A tyrosine stands out from one helix of the target, a peptidase, at a site that runs across a hydrophobic patch to a short loop and is bordered by acidic residues. The binder is a nanobody, numbered sequentially along its chain rather than by an antibody scheme. All structures are predicted, and every outcome is inferred from them rather than measured.

Target sequence: MGLKKSSAELKRDLKSVASNLERTAGEISKLAERIDGVDVVAVLHLMNRLYKDSDKLHAYADEIKSGRIVRAKAE

Starting nanobody: QLQLVESGGGLVQAGGSMRLSCAASGSISRYIMGWHRQAPGKQRELVAAILGDSTGYDDSVKGRFTISRDNTKNTVYLQMNSLKVEDTAVYYCARNDEYGGRSPTYWGQGTQVTVSS

Predicted structure:
């Protein structure tokens, strides 16, 4: 990959945050299992929102990989 | 791998009731199980879901539909009461991966529900 160091770091950070969102969605599901009377449809909607945001971050990371997004260095 | 087979669909008059069943070839007990429906020309939508003893419903069916399960038979049910013409759709049973996931991993073939006025 021919990315500059600052762009490669941004790509890695975006992927890390995306992974954290996915893990958080899984933890919400685990918590919901332990709670009686939780609205399971509402839980699924919350999880889906986190997954949609993770998808956006992965897409931005892909745009950095392809060169369509470039992080400018501070001078 | 896991197979889900829906049954119980058919033709019913508005105001009537119908019970759908979804037989799974494997365990359902720790998974989110859901009923989805797709009317002609529309996107598939989540109708009801169950996890353990907890349930949830789309607002369009709340108070009229009841999801339940029998873990010993690996079967999920959807009791549909006070049916409306708008409930006409193919109904699909689905299972998410353990602890949820972004979308169901397994889907049944669907069963047609037609509500006549």
């Amino acid at each position: 990959m021919g990315l500059k160091k600052s762009s490669a770091e941004l790509k890695r950070d975006l992927k890390s945050v995306a992974s954290n969102l996915e893990r958080t969605a899984g933890e919400i599901s685990k918590l919901a299992e332990r709670i009686d009377g939780v609205d399971v449809v509402a839980v699924l909607h919350l999880m889906n929102r986190l997954y949609k945001d993770s998808d956006k971050l992965h897409a931005y990371a892909d745009e950095i990989k392809s060169g369509r997004i470039v992080r400018a260095k501070a001078e | 791998q896991l197979q889900l087979v829906e049954s119980g669909g058919g033709l019913v008059q508005a105001g009537g009731s119908m019970r759908l069943s979804c037989a799974a070839s494997g365990s359902i007990s720790r998974y989110i199980m859901g009923w989805h429906r797709q009317a002609p020309g529309k996107q598939r939508e989540l109708v009801a879901a169950i996890l353990g003893d907890s349930t949830g419903y789309d607002d369009s069916v709340k108070g009229r539909f009841t999801i339940s399960r029998d873990n010993t038979k690996n079967t999920v049910y959807l009791q549909m009461n006070s049916l409306k013409v708008e409930d006409t759709a193919v109904y699909y049973c689905a299972r998410n991966d353990e602890y949820g996931g972004r979308s169901p991993t397994y889907w049944g073939q669907g069963t047609q529900v037609t509500v006549s006025s």

Each candidate is compared with the parent sequence, the best design up to that point. The first combines Y99P and S103M in CDR3, where Tyr99 rests against target Lys30 and Ser103 has no stable contact. Predicted affinity decreases. The nanobody cannot be placed reliably, so neither edit can be singled out.

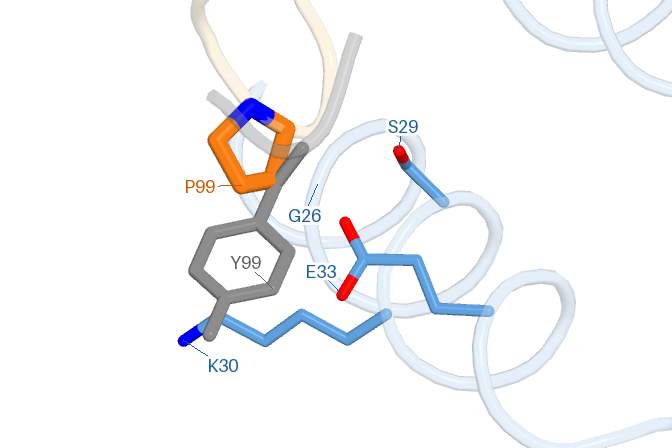
Y99P near target Ser29 and Lys30, with the old side chain gray, the new one orange and target residues blue. Throughout, dashed lines are the polar contacts of just the one model drawn; the text goes by what most predictions agree on, which may be fewer bonds.

The next candidate pairs Y57F, at a CDR2 tyrosine grazing target Asp39 and Val41, with Y99L, at the ring lying on target Lys30. It comes out behind in the prediction, with no dependable binding geometry to explain why.

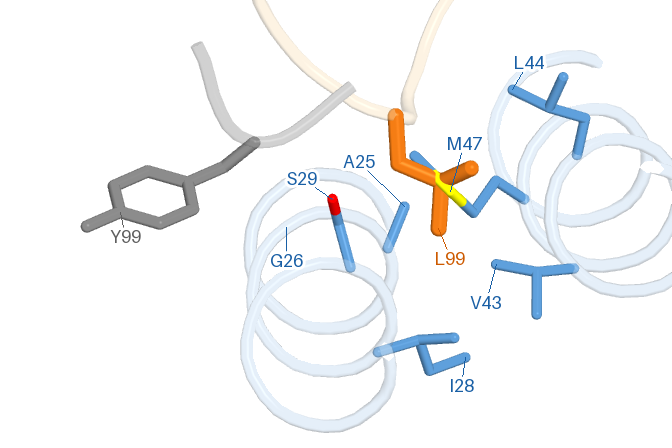
Y99L, overlaid on the parent's pose, near target Ser29 and Met47.

Y99L is then combined with G101M, at a glycine that brushes target Met47 and Tyr51. Computed binding goes down, and the pose is again uncertain. These three candidates all remove Tyr99, which may help position CDR3 in this background, but each carries a second edit.

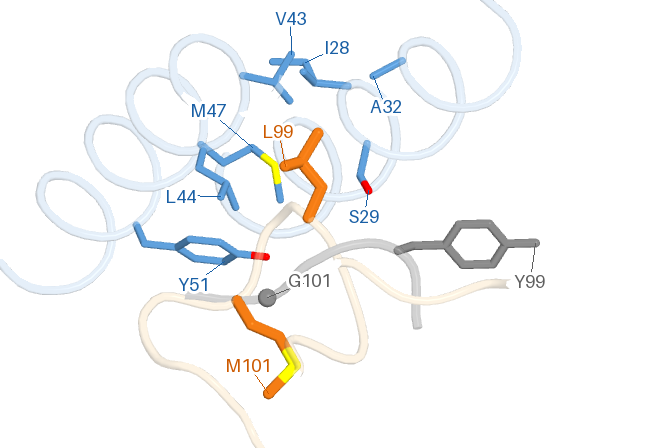
Y99L and G101M, overlaid on the parent's pose, near target Met47 and Tyr51.

N96Y replaces a CDR3 asparagine that only just reaches target Leu44. Predicted affinity increases, and the edit enters the parent sequence. Tyr96 now lies against Leu44, whose hydrophobic side chain is probably better covered by an aromatic ring than by a small polar amide.

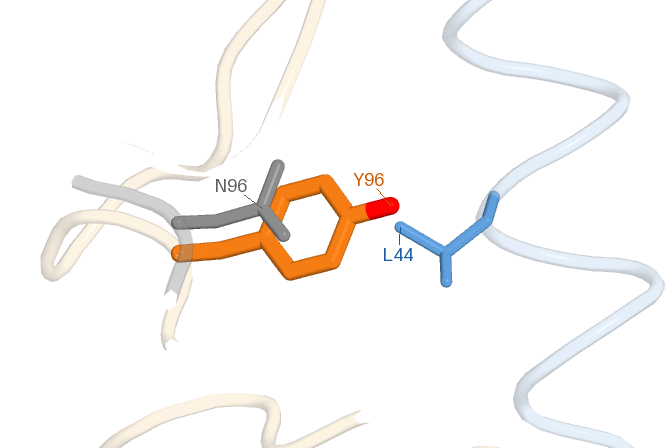
N96Y beside target Leu44.

In CDR1, I32W enlarges another residue resting on target Leu44. The candidate draws level in the prediction and is not kept. Trp32 spreads over target Ser29, Ala32, Val40, Val43 and Leu44 and hydrogen-bonds to Glu33. However, binder Leu51 leaves target Ala32, and binder Ser54 loses its bond to the target's Ile35 backbone, so gains and losses may cancel.

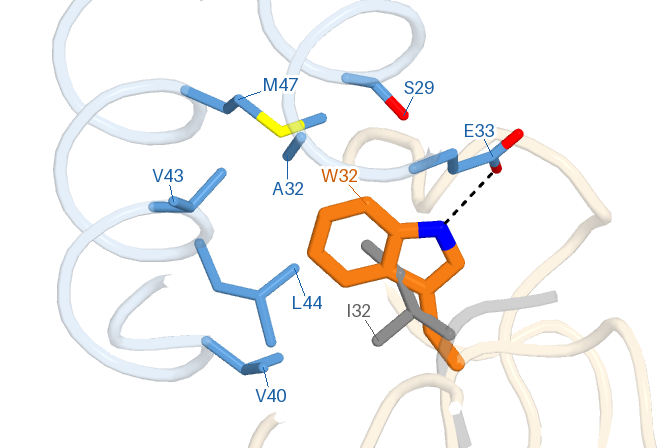
I32W among target Glu33, Val40 and Leu44.

R30K and Y99N alter an arginine now skimming target Glu33 and the tyrosine that contacts target Lys30 and bonds through its backbone to Ser29. Computed binding is essentially unchanged, and the parent sequence stands. Lys30 of the binder stays at the margin, while Asn99 grazes target Ser29 and Met47. With Tyr96 present, the ring at position 99 appears dispensable.

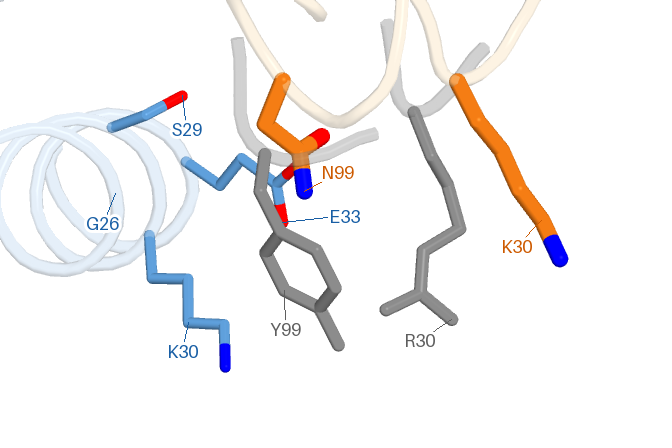
Y99N and R30K near target Ser29, Lys30 and Glu33.

G52R and E98I replace a CDR2 glycine with no regular partner and a CDR3 glutamate lightly touching target Ser29. The pair comes out ahead in the prediction, and both edits are carried forward. Arg52 lies along target Glu33 and hydrogen-bonds to its backbone, Ile98 has no settled contact, and binder Asp53 no longer sits near the like-charged target Asp36. A more positive binder plausibly suits this acidic edge, although the edits' contributions cannot be separated.

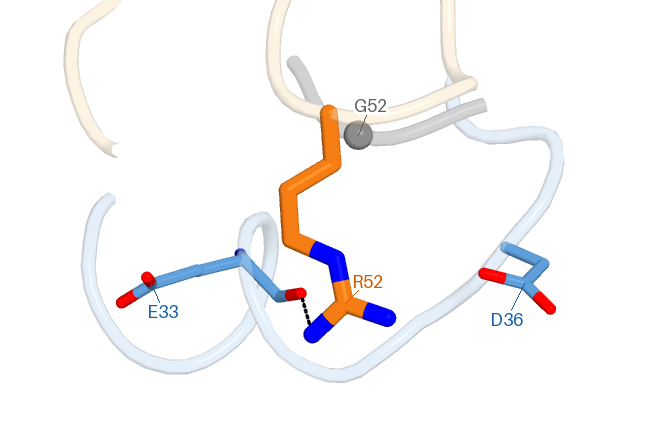
G52R beside target Glu33 and Asp36.

P104Y changes a CDR3 proline that makes no lasting contact. Predicted affinity holds steady, so the parent sequence is retained. Tyr104 also stays off the target, but contacts shift around it. Binder Leu46, Ile98 and Ser103 meet target His45, Met47 and Tyr51, respectively, while binder Tyr99 leaves target Lys30 and binder Arg102 leaves target Tyr51 and Asp55, apparently an even trade.

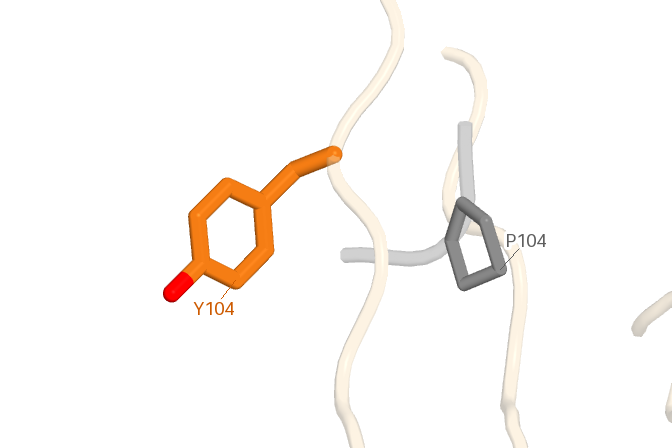
P104Y, with no target residue close enough to be drawn.

I32R and Y99P replace the side chains lying on target Leu44 and Lys30. Computed binding goes down sharply. Arg32 forms a salt bridge with target Glu33, bonds to Ser29 and contacts Val40 and Leu44, and new polar contacts appear elsewhere. Yet binder Arg30 loses its own bridge to Glu33, and CDR2 loses its contacts with target Ala32 and Ile35. A charge beside hydrophobic residues, a proline constraining CDR3, or both could be responsible.

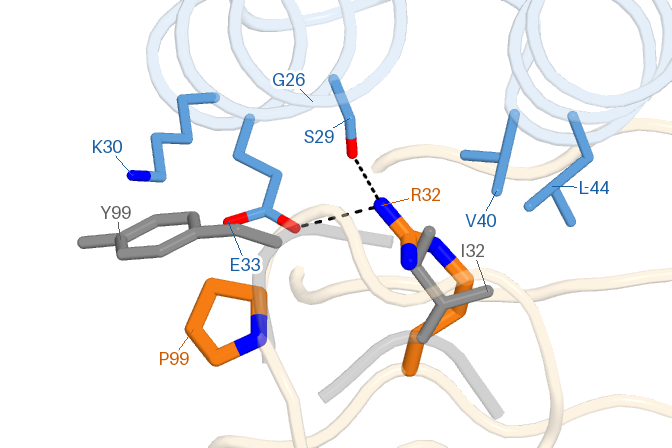
I32R and Y99P near target Lys30, Glu33 and Leu44.

T55S comes with R102G. Binder Thr55 bonds backbone to backbone with target Val40, while Arg102 lies on target Tyr51 and forms salt bridges with Glu22 and Asp55. Predicted affinity decreases. Ser55 preserves the backbone bond, but Gly102 merely brushes target Asn48 and Tyr51, making the missing arginine the likelier cause.

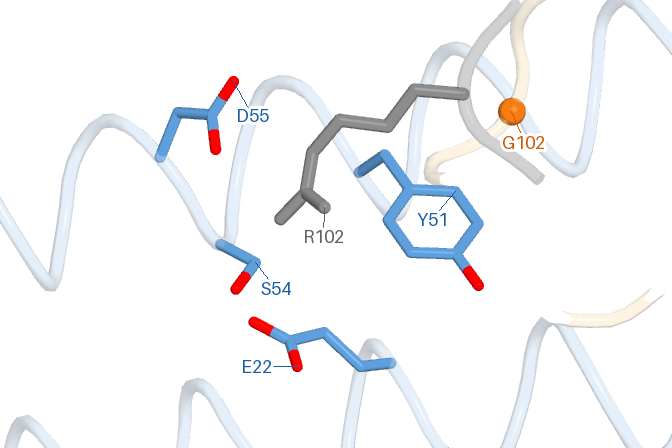
R102G near target Glu22, Tyr51 and Asp55.

S103M and P104Y together replace two residues without stable target contacts. Computed binding goes up, and both join the parent sequence. Met103 settles against target Leu44 and Tyr51, while Tyr104 remains clear of the target. Binder Ile98 and Arg102 gain packing with target Met47 and Glu22, respectively, as Tyr99 leaves target Lys30. Because P104Y alone is neutral, the flexible, nonpolar methionine probably supplies the gain, perhaps with its neighbour's help.

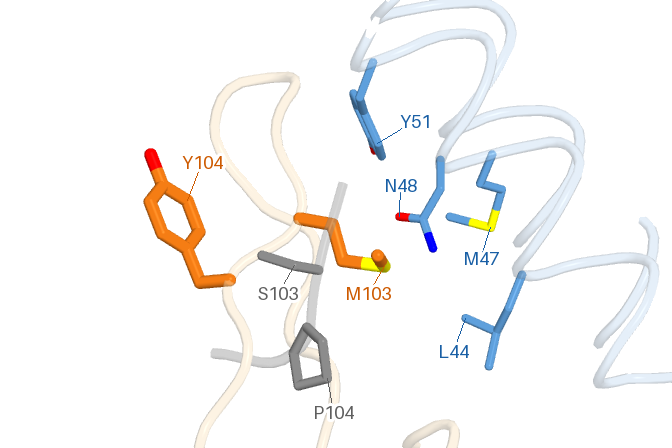
S103M and P104Y with target Leu44, Met47 and Tyr51.

D58Y and R102K change an aspartate at the fringe of target Val41 and the arginine spanning target Glu22, Tyr51 and Asp55. This candidate falls behind in the prediction. Tyr58 remains peripheral, and Lys102 keeps only the Asp55 salt bridge. Positive charge alone seems a poor substitute for arginine's broad, flat guanidinium group.

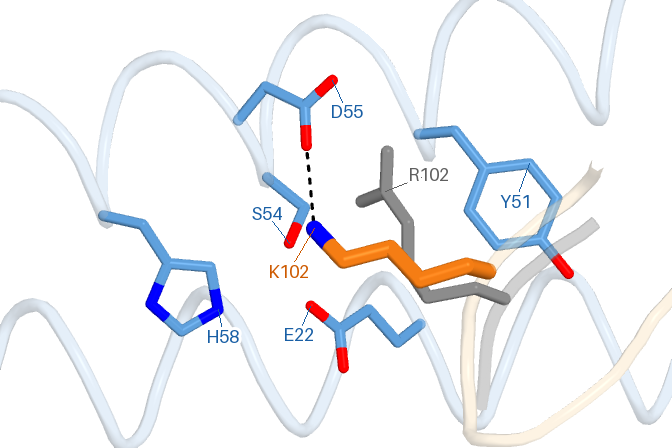
R102K near target Glu22, Tyr51 and Asp55.

S54H and G56I face the target's loop, where binder Ser54 hydrogen-bonds to the backbone of Ile35, Gly37 and Val38, and binder Gly56 skims Asp39, Val40 and Val41. Predicted affinity decreases greatly. No reliable pose emerges, though larger side chains may simply lack room here.

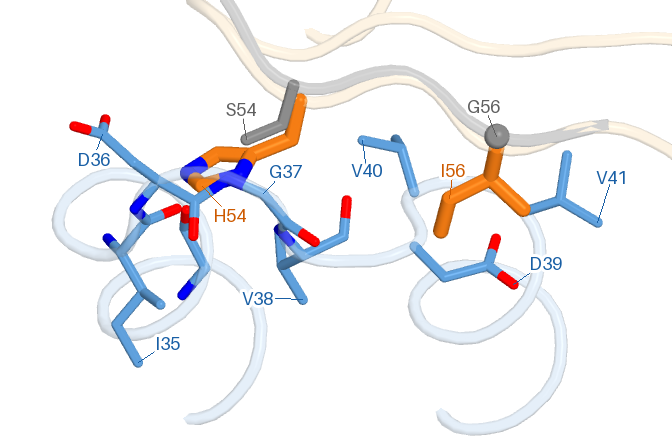
S54H and G56I, overlaid on the parent's pose, beside target Ile35 through Val41.

R30K, now alone, exchanges the arginine that grazes target Glu33. Computed binding stays about the same, and the edit is not adopted. The lysine makes equally slight contact, suggesting that either basic residue serves.

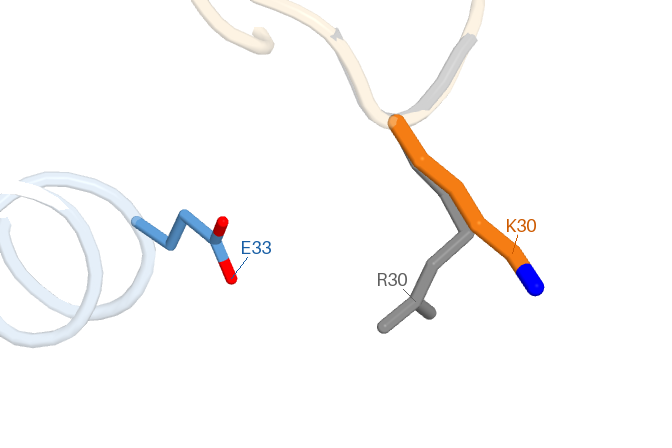
R30K beside target Glu33.

I50F and R52Y put aromatic rings in place of an isoleucine just reaching target Val40 and the arginine lying along target Glu33. The candidate comes out far behind in the prediction. Phe50 stays marginal, while Tyr52 keeps the Glu33 contact and bonds to target Ser29. Despite added packing elsewhere, binder Ala49 leaves target Val40 and binder Leu51 leaves target Ala32 and Glu33. Displacement of CDR2 and the lost positive charge may both contribute.

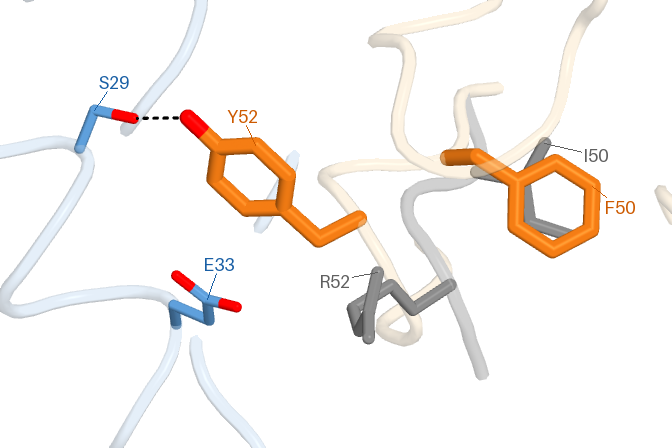
R52Y and I50F with target Ser29 and Glu33.

R30L and L51K replace the arginine near target Glu33 and the leucine nestled among target Ala32, Glu33 and Val40. Computed binding goes down. Leu30 finds no stable partner, and Lys51 forms a salt bridge with Glu33 but gives up Ala32 and Val40. Binder Ser54 also loses much of its hold on the loop. The new ion pair seems not to repay these losses.

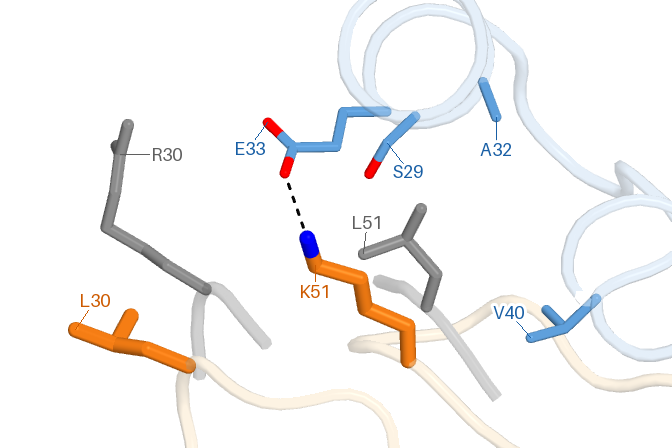
L51K and R30L near target Ala32, Glu33 and Val40.

S54Y alone replaces the serine bonded to the target loop's backbone. Predicted affinity decreases. Tyr54 leans on target Ile35, Asp36 and Val38 without those hydrogen bonds, probably because its hydroxyl sits too far out to make them.

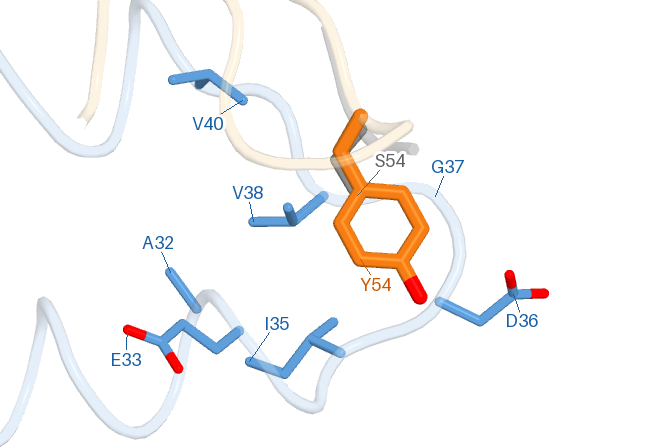
S54Y beside target Ile35, Asp36 and Val38.

The best design overall carries G52R, N96Y, E98I, S103M and P104Y. It comes out far ahead of the start in the prediction, with a confidently modelled interface.

Final sequence: QLQLVESGGGLVQAGGSMRLSCAASGSISRYIMGWHRQAPGKQRELVAAILRDSTGYDDSVKGRFTISRDNTKNTVYLQMNSLKVEDTAVYYCARYDIYGGRMYTYWGQGTQVTVSS

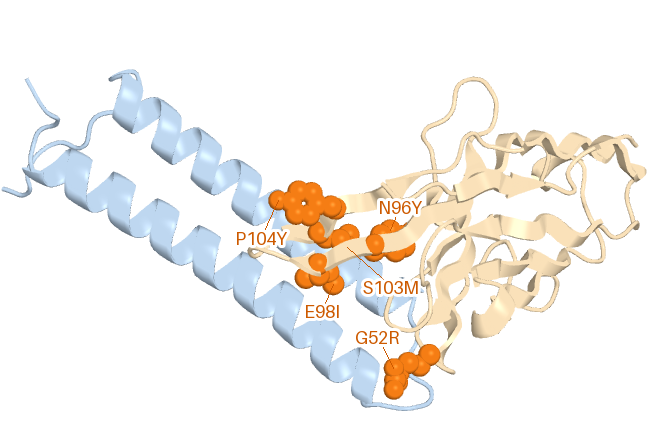
The final complex, with the target pale blue, the binder pale orange and side chains that differ from the start as orange spheres.

The predictions favor a binder that covers the target's hydrophobic patch and is anchored on either side. Target Leu44 is best surrounded by nonpolar or aromatic side chains, here binder Ile32, Leu46, Tyr96 and Met103, with Ile98 on target Met47. On one side, binder position 102 favors arginine, which engages target Glu22, Tyr51 and Asp55 together. On the other, the preferred CDR2 has Ala49 and a hydrophobic Leu51 against target Val40, Arg52 along target Glu33, and a small Ser54 and the backbone of position 55 hydrogen-bonded to the target loop.

Binder positions 30 and 99 tolerate some change once Tyr96 is present. The predictions argue against bulk at position 54, against shortening Arg102 and, less certainly because those edits come in pairs, against charges at 32 or 51 and aromatic rings at 50 and 52. Extra contacts bring no predicted benefit when they loosen CDR2's hold on the target.